The starting design is a minibinder of 94 residues whose two long helices lie against the helices of its target, the plasmid mobilization relaxosome protein MobC from Pseudomonadota. Every structure here is a model, and every effect on binding is calculated, not measured.

Target sequence: DETQTLYAATWELRKIGVNINQIARRLNEEAKAGRLHGTEAAQFLKLSTALTNRMEHVVGKVGDLIKA

Starting design: MSLEELEEKLEEDYREVRRLMREWRKLRRRAKKVIRELRKAIKSGGGPELIKRFARIMAEIAIVFQKLLSLLQDIVEIAIEIKEAKRELEEEEE

Predicted structure:
Amino acid sequence: DETQTLYAATWELRKIGVNINQIARRLNEEAKAGRLHGTEAAQFLKLSTALTNRMEHVVGKVGDLIKA
Amino acid sequence: MSLEELEEKLEEDYREVRRLMREWRKLRRRAKKVIRELRKAIKSGGGPELIKRFARIMAEIAIVFQKLLSLLQDIVEIAIEIKEAKRELEEEEE
């Protein structure tokens, strides 16, 4: 039950990871072209904050599972 | 893999998760600082070195994220194996 919930949470993290990779790839392409807009950097910061919160939650739940 | 080996692997993976979370937090702080400098540079019309620095930080963040995801998935899979092994041991004792 708890392990199934955590397994589903790792799949949600995978989805967010796809978004991070796409943004990282796009930012690297803009950097090579000599362009980087504040909008893309701000979008990344917003996504990284959401990802950090989700990751901290999952890590915490994993820690609880190990202790049980 | 034995139950003892599974538990050792779980502990090892969790330690690495904790280390990578610390690295993740460091990279986020560096990214925030560079974004702040980029916003100033955009107003003054420059910043190509800042762009390259931000791109390098982004690459590092992507790498750390992939490692964290892989470890978290491994940990959950190992935890399932440990639960099943313990359940089987309980059935044998009855």

The binder's first helix runs along the target from Ala41 to Ile66, with polar links to target Thr49, Thr52 and Glu56. Its second helix covers a mostly nonpolar strip that includes target Leu13, Leu27, Phe44 and Met55. Each design below edits the binder and is compared with the baseline, the best design so far.

## Tyr14 and Phe54

What happens when Tyr14 goes to Phe and Phe54 to Tyr? Tyr14, on the first helix, rests on target Val59, Val62, Gly63 and Ile66. Phe54, on the second, meets target Leu27 and Ala41.

The pair is predicted to be harmful. The binder docks differently, with Phe14 on target Glu2, Thr5 and Leu6, and Tyr54 on target Ile23. Either hydroxyl change could be responsible.

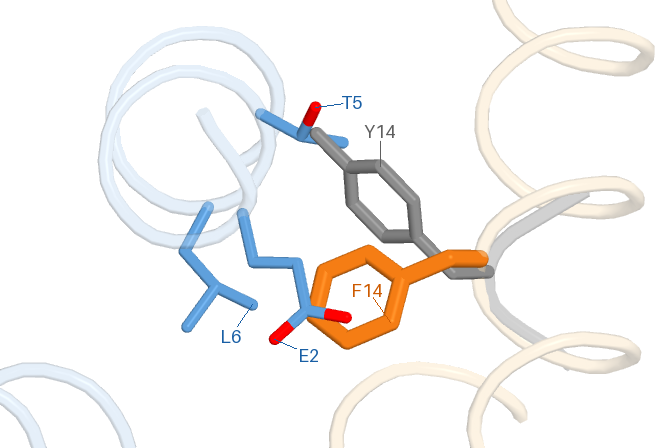
Tyr14 to Phe near target Glu2, Thr5 and Leu6, with the old binder laid onto the new pose, the old side chain gray, the new one orange and target residues blue. Dashes in these pictures mark polar contacts in a single prediction; the description keeps to bonds found in a majority of the models.

## Phe54 and Phe65

How does the second helix take Phe54 to Trp and Phe65 to Met? Phe54 touches target Leu27 and Ala41, and Phe65 touches target Gly17, Leu51 and Met55.

This design is far superior by the score and becomes the baseline. Trp54 lies on target Leu27 and Asn28, and Met65 on target Gly17, Ile20 and Leu51. A broader ring and a flexible chain may fit these nonpolar patches more closely, though their shares cannot be separated.

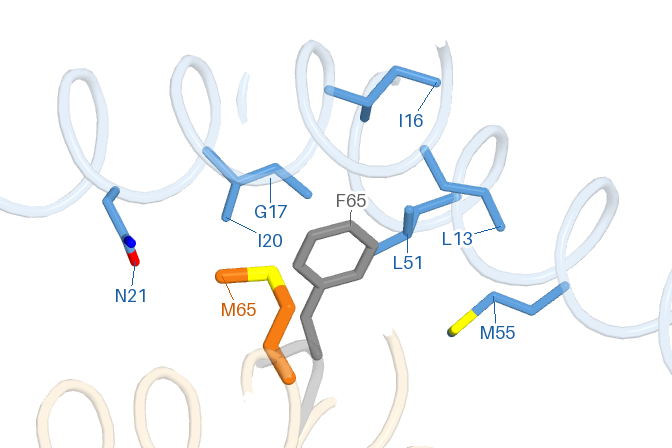
Phe65 to Met among target Gly17, Ile20, Leu51 and Met55.

## Trp54 and Ala55

What comes of Trp54 to Phe with Ala55 to Leu? Trp54 covers target Leu27 and Asn28, while its neighbor has no lasting contact.

The design underperforms in silico. In a different pose, Phe54 meets target Ile23 and Leu27, and Leu55 meets target Glu40 and Phe44. Moving bulk between neighbors may favor another docking.

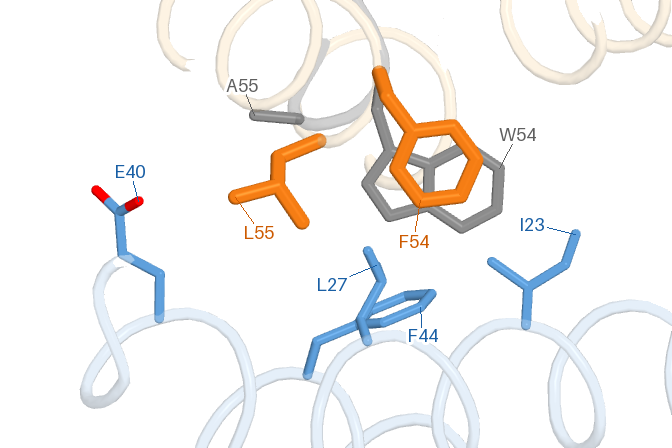
Trp54 to Phe and Ala55 to Leu, overlaid on the new pose, with target Ile23, Leu27, Glu40 and Phe44.

## Glu11 and Leu69

What do Glu11 to Leu and Leu69 to Ala do? Glu11, on the first helix, grazes target Ile66. Leu69, midway along the second, sits on target Leu13.

They are predicted to be very damaging. Leu11 still only grazes the target, and Ala69 holds no stable contact. Lost nonpolar packing at position 69 is the likelier cause.

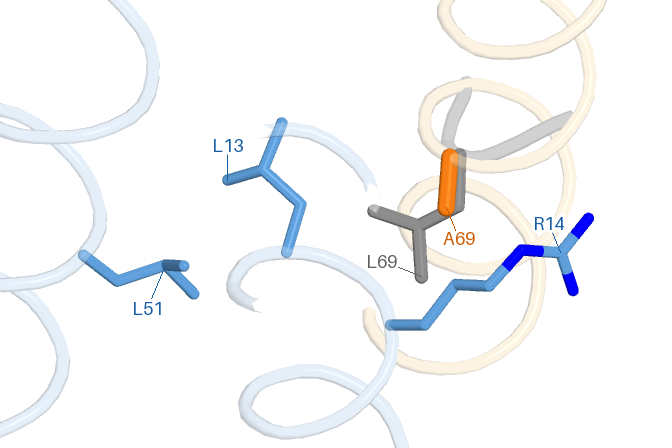
Leu69 to Ala beside target Leu13, Arg14 and Leu51.

## Tyr14 and Met21

How does the first helix respond to Tyr14 to Arg and Met21 to Ser? Tyr14 covers the target from Val59 to Ile66, and Met21 lies on target Met55 and Glu56.

The predicted effect is strongly negative, and the pose changes. Arg14 touches target Ile66 and hydrogen-bonds to its backbone, while Ser21 hardly reaches target Val59. One such bond probably cannot replace the burial of two large side chains.

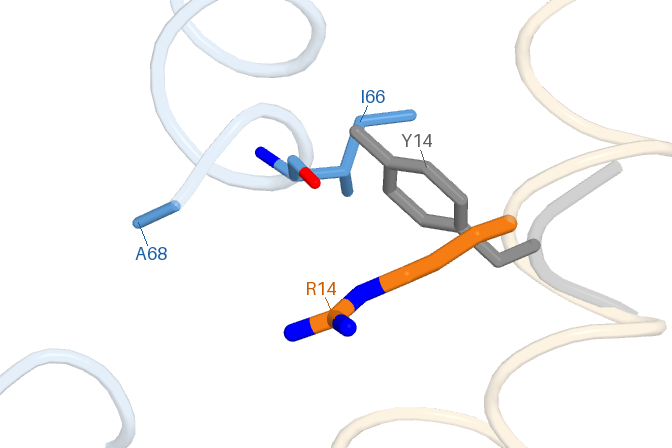
Tyr14 to Arg, overlaid on the new pose, with target Ile66 and Ala68.

## Ile51 and Val76

What follows from Ile51 to Val and Val76 to Leu? Toward opposite ends of the second helix, Ile51 contacts target Ala31 and Lys32, and Val76 contacts target Leu6 and Thr10.

The result is far inferior by the score. Val51 keeps only target Ala31, Leu76 reaches target Thr3, Leu6 and Tyr7, and binder Leu72 leaves target Met55. The longer leucine may prop the helix away from the target.

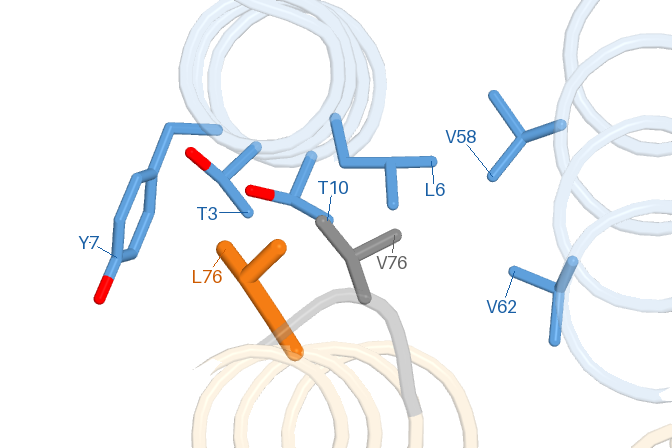
Val76 to Leu with target Thr3, Leu6, Tyr7 and Thr10.

## Arg25 and Leu69

Where do Arg25 to Lys and Leu69 to Ala lead? Arg25, on the first helix, forms a salt bridge with target Glu56, and Leu69 leans on target Leu13.

This design underperforms badly in silico. Lys25 keeps the bridge, but Ala69 touches target Arg14 instead of Leu13. Both designs with Ala69 fall sharply, which suggests that a methyl group is too little here.

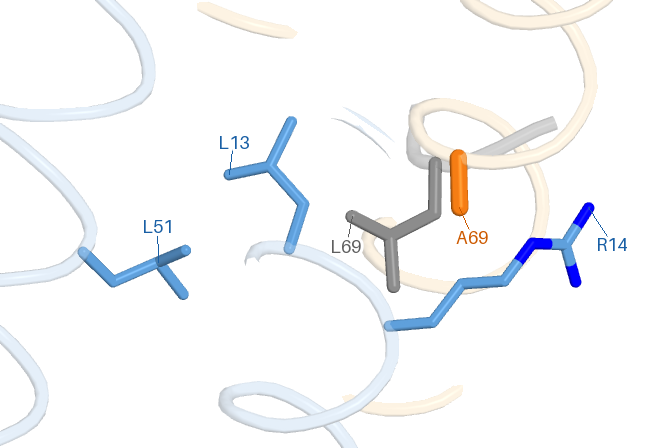
Leu69 to Ala near target Leu13 and Arg14.

## Glu11 and Leu72

What is the effect of Glu11 to Asp and Leu72 to Phe? Glu11 brushes target Ile66, and Leu72, on the second helix, fits against target Met55 and Val58.

The edits are predicted to be harmful. Asp11 loses touch, and Phe72 meets target Leu13 and Met55. The pose shifts, pulling binder Tyr14, Met21 and Trp24 off some partners, perhaps because the ring needs too much room.

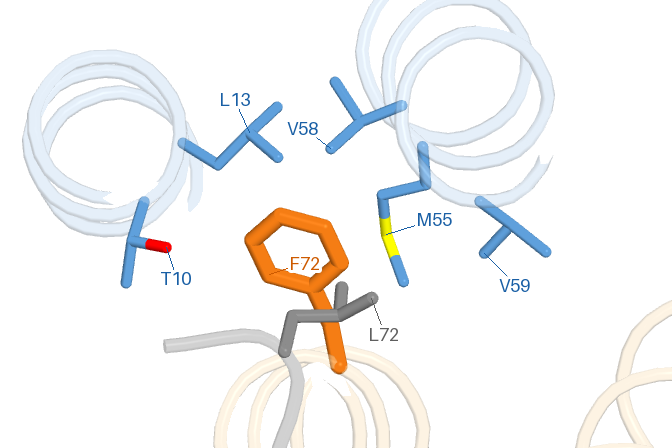
Leu72 to Phe among target Leu13, Met55 and Val58.

## Leu10 and Gln73

How do Leu10 to Asn and Gln73 to Asp fare? Leu10, on the first helix, touches target Ile66. Gln73, on the second, hydrogen-bonds to target Arg14.

They are predicted to be tolerated, with no real gain, so the baseline stays. In a different pose, Asn10 hydrogen-bonds to target Glu2, and Asp73 forms salt bridges with target Arg54 and Lys61. These new links may offset what is lost.

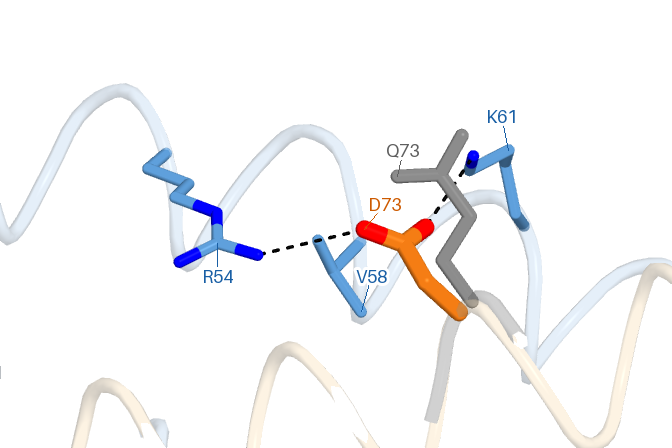
Gln73 to Asp, overlaid on the new pose, with target Arg54, Val58 and Lys61.

## Ile42 and Leu68

What changes with Ile42 to Val and Leu68 to Glu? Ile42, in the turn between the binder's helices, lies on the target's loop at Gly34, Arg35 and Leu36. Leu68, on the second helix, touches target Met55.

The predicted effect is negative. The pose shifts and Val42 lets go of the loop, while Glu68 stays on target Met55. Shorter reach or a charge against a nonpolar surface could explain it.

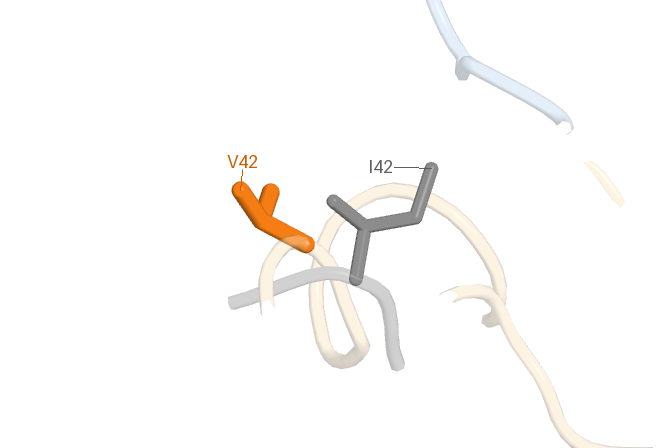
Ile42 to Val, overlaid on the new pose, with no target residue close enough to draw.

## Ile51 and Lys83

What about Ile51 to Thr with Lys83 to Phe? Ile51 meets target Ala31 and Lys32, and Lys83, late in the second helix, pairs with the charge of target Glu2.

The combination is predicted to be harmless but no advance, and is not kept. In a shifted pose, Thr51 just brushes target Leu36, and Phe83 rests on target Glu2 and Leu6. The ring's packing may compensate for the lost contacts.

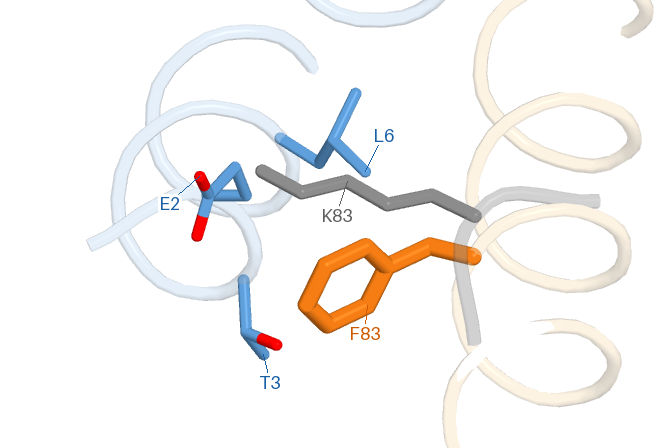
Lys83 to Phe, overlaid on the new pose, with target Glu2, Thr3 and Leu6.

## Gln73 and Ala79

How does the second helix handle Gln73 to Lys and Ala79 to Trp? Gln73 hydrogen-bonds to target Arg14, and Ala79 scarcely reaches target Leu65.

By the score, the design is much inferior. Trp79 now presses on target Leu65, but Lys73 finds no stable partner. Lysine may be repelled by target Arg14, and tryptophan may crowd its site.

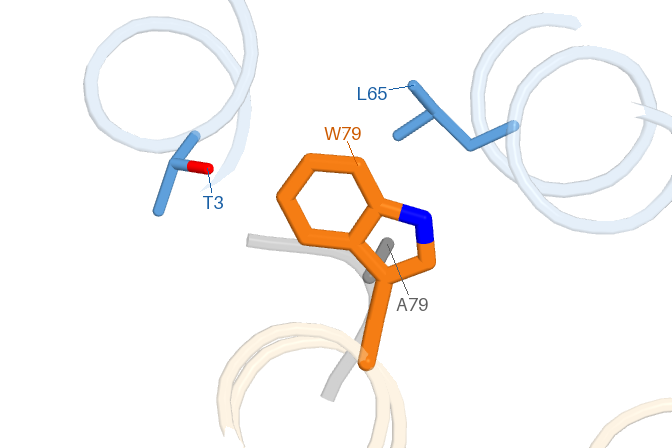
Ala79 to Trp near target Thr3 and Leu65.

## Trp54 and Gln73

What results from Trp54 to Phe with Gln73 to Asp? Trp54 touches target Leu27 and Asn28, and Gln73 bonds to target Arg14.

The design is predicted to be at a disadvantage. Yet Phe54 keeps both partners and adds target Ala31, while Asp73 forms a salt bridge with target Arg14. These contacts do not explain the drop.

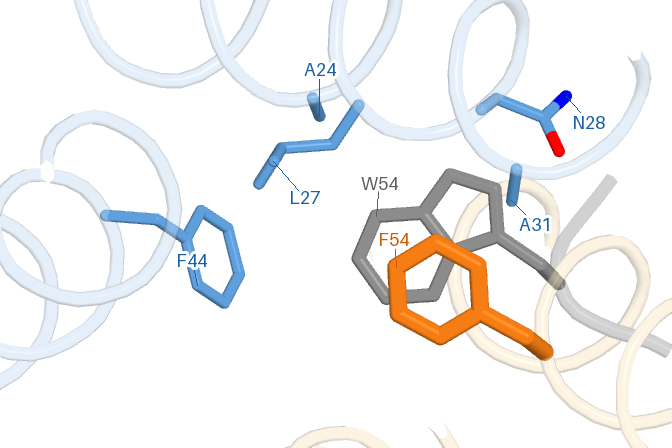
Trp54 to Phe beside target Leu27, Asn28 and Ala31.

## Ile42 and Leu72

How do Ile42 to Val and Leu72 to Phe behave together? Ile42 rests on the target's loop from Gly34 to Leu36, and Leu72 on target Met55 and Val58.

They underperform in silico. Val42 merely grazes target His37, and Phe72 contacts target Leu13, Met55 and Val59. The pose shifts and the first helix loses the same contacts as with the earlier Phe72, again suggesting crowding.

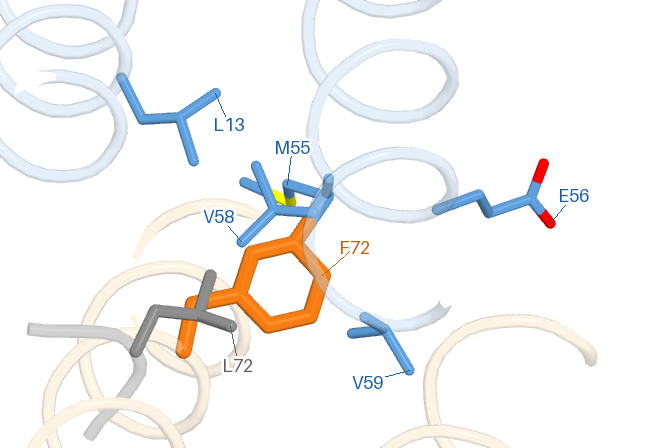
Leu72 to Phe with target Leu13, Met55, Val58 and Val59.

## Tyr14 and Arg28

What do Tyr14 to Phe and Arg28 to Lys bring to the first helix? Tyr14 spans target Val59 to Ile66, and Arg28 hydrogen-bonds to target Ser48, Thr49 and Thr52.

The pair is predicted to be advantageous and becomes the baseline. Phe14 keeps only target Val59, while Lys28 gives up the hydrogen bonds and settles on target Leu45, joined by binder Trp24 and Ala31. Nonpolar packing there may outweigh the lost bonds. Phe14 also appeared in a design that lost ground, so its value is uncertain.

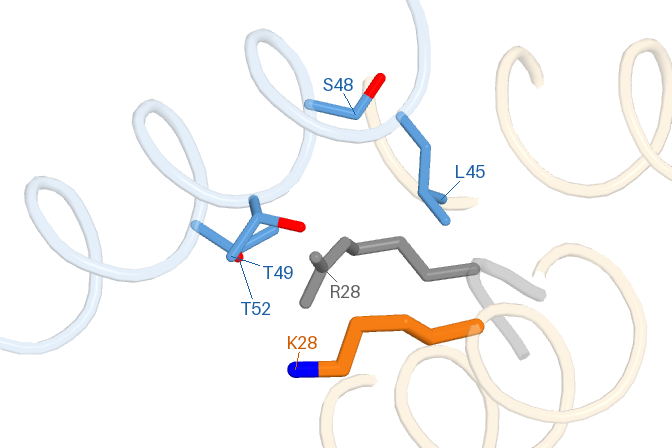
Arg28 to Lys near target Leu45, Ser48, Thr49 and Thr52.

## Ile80 and Lys86

What happens near the binder's tail with Ile80 to Leu and Lys86 to Leu? Ile80 sits on target Thr3, and Lys86 skims target Ile66.

The edits are predicted to be damaging. The binder takes a different pose in which neither leucine holds a contact. The original residues may help position this end, though such light contacts explain little.

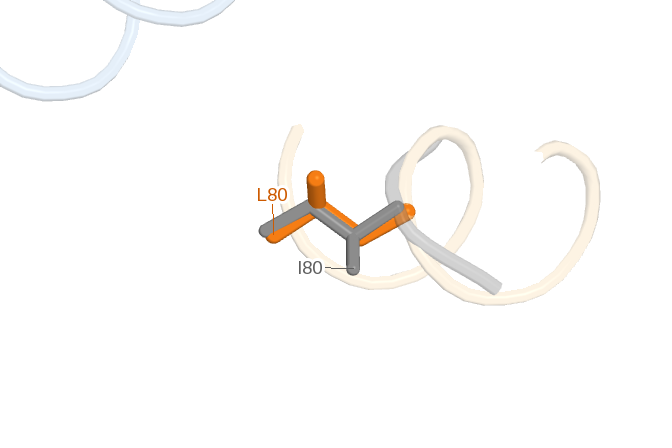
Ile80 to Leu, overlaid on the new pose, with no target residue near enough to show.

## Ala55 and Leu72

How do Ala55 to Leu and Leu72 to Ser play out? Ala55 hardly touches target Asn28, and Leu72 contacts target Thr10, Met55 and Val58.

This design outperforms the baseline in silico and replaces it. Leu55 reaches target Ala31, and Ser72 keeps only target Met55. Binder Leu10 and Phe14 gain target Val62, and binder Val17 gains target Val59. A small residue at 72 may let the first helix settle closer, the reverse of what Phe72 seemed to do. Leu55 earlier accompanied a loss, so any benefit from it probably depends on context.

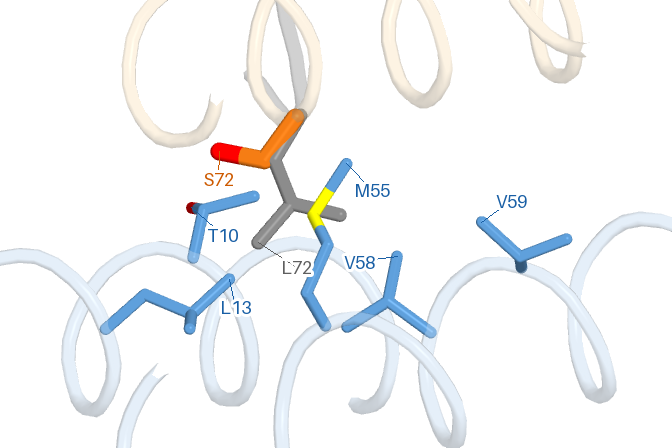
Leu72 to Ser among target Thr10, Met55, Val58 and Val59.

## Ile51 and Ala79

What is the response to Ile51 to Phe and Ala79 to Asn? Ile51 nestles against target Ala31, Gly34, Arg35 and Leu36, and Ala79 against target Val62.

The predicted effect is severely negative. No reliable docking emerges, so new contacts cannot be read. A ring may overfill the site by the loop, or a polar amide may suit the valine poorly.

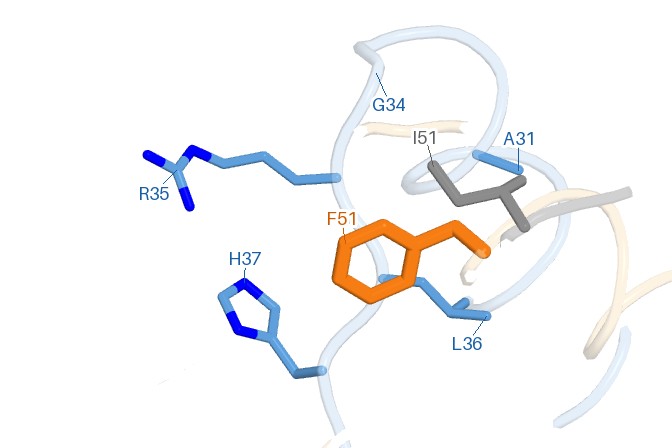
Ile51 to Phe, laid onto the baseline's pose, with target Ala31, Gly34, Arg35 and Leu36.

## Trp54 and Leu69

What do Trp54 to Phe and Leu69 to Val yield? Trp54 now touches target Leu27, Leu36, Ala41 and Phe44, and Leu69 touches target Leu13 and Leu51.

The pair is predicted to be harmless, with no clear gain, and is not kept. Phe54 retains target Leu36 and Ala41, and Val69 meets target Leu13 and Arg14. Unlike alanine, valine still reaches target Leu13, which may be why it is tolerated.

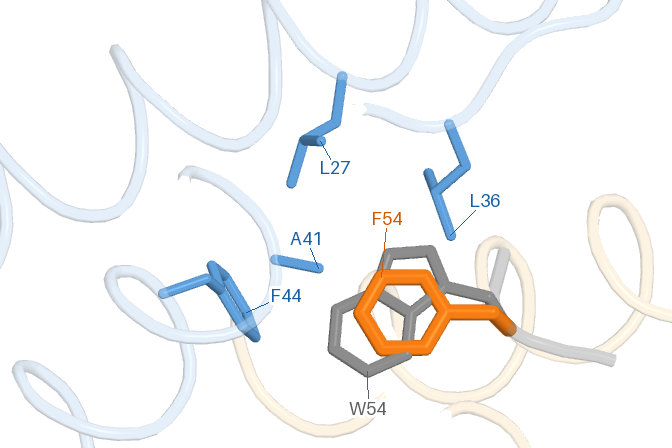
Trp54 to Phe with target Leu27, Leu36, Ala41 and Phe44.

## What this target wants

The best design carries Tyr14 to Phe, Arg28 to Lys, Phe54 to Trp, Ala55 to Leu, Phe65 to Met and Leu72 to Ser. It is far superior to the start by the score, and its interface is modelled with confidence.

Final design: MSLEELEEKLEEDFREVRRLMREWRKLKRRAKKVIRELRKAIKSGGGPELIKRWLRIMAEIAIVMQKLLSLSQDIVEIAIEIKEAKRELEEEEE

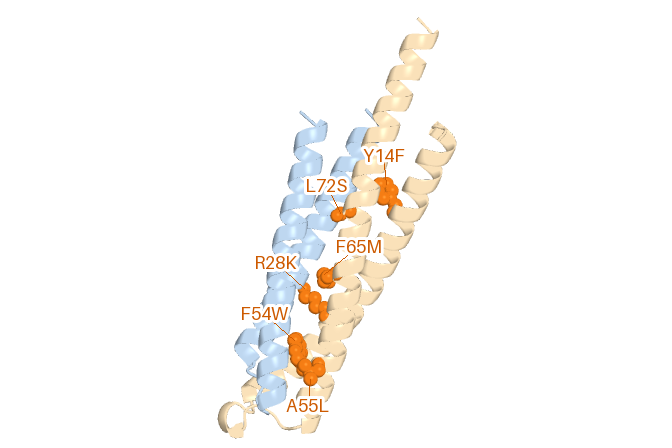
The final complex, with the target pale blue, the binder pale orange and side chains that differ from the start as orange spheres.

The predictions favor a largely nonpolar interface across both binder helices, though paired edits leave each residue's share uncertain. On the first helix, they favor an aromatic ring at 14 against target Val59 and Val62, Met21 over target Met55, and Trp24, Lys28 and Ile35 around target Leu45. Trp24 also hydrogen-bonds to target Thr52.

On the second, they favor Ile51 and Leu55 by target Ala31, an aromatic ring at 54 near target Leu36 and Ala41, and flexible Met65 on target Leu51. Tryptophan is the safer ring at 54, although phenylalanine is tolerated in one setting. Position 69 appears to need leucine or valine to reach target Leu13, while compact residues suit 72, 76 and 79.

The predictions discourage alanine at 69, phenylalanine at 72, a shorter side chain at 42, and polar replacements at 14 and 21 together. Designs with lysine at 73 facing target Arg14, or with larger residues at 51, 76 or 79, also fare poorly. New salt bridges bring no predicted gain in these designs, and the fit of the two helices appears to matter more.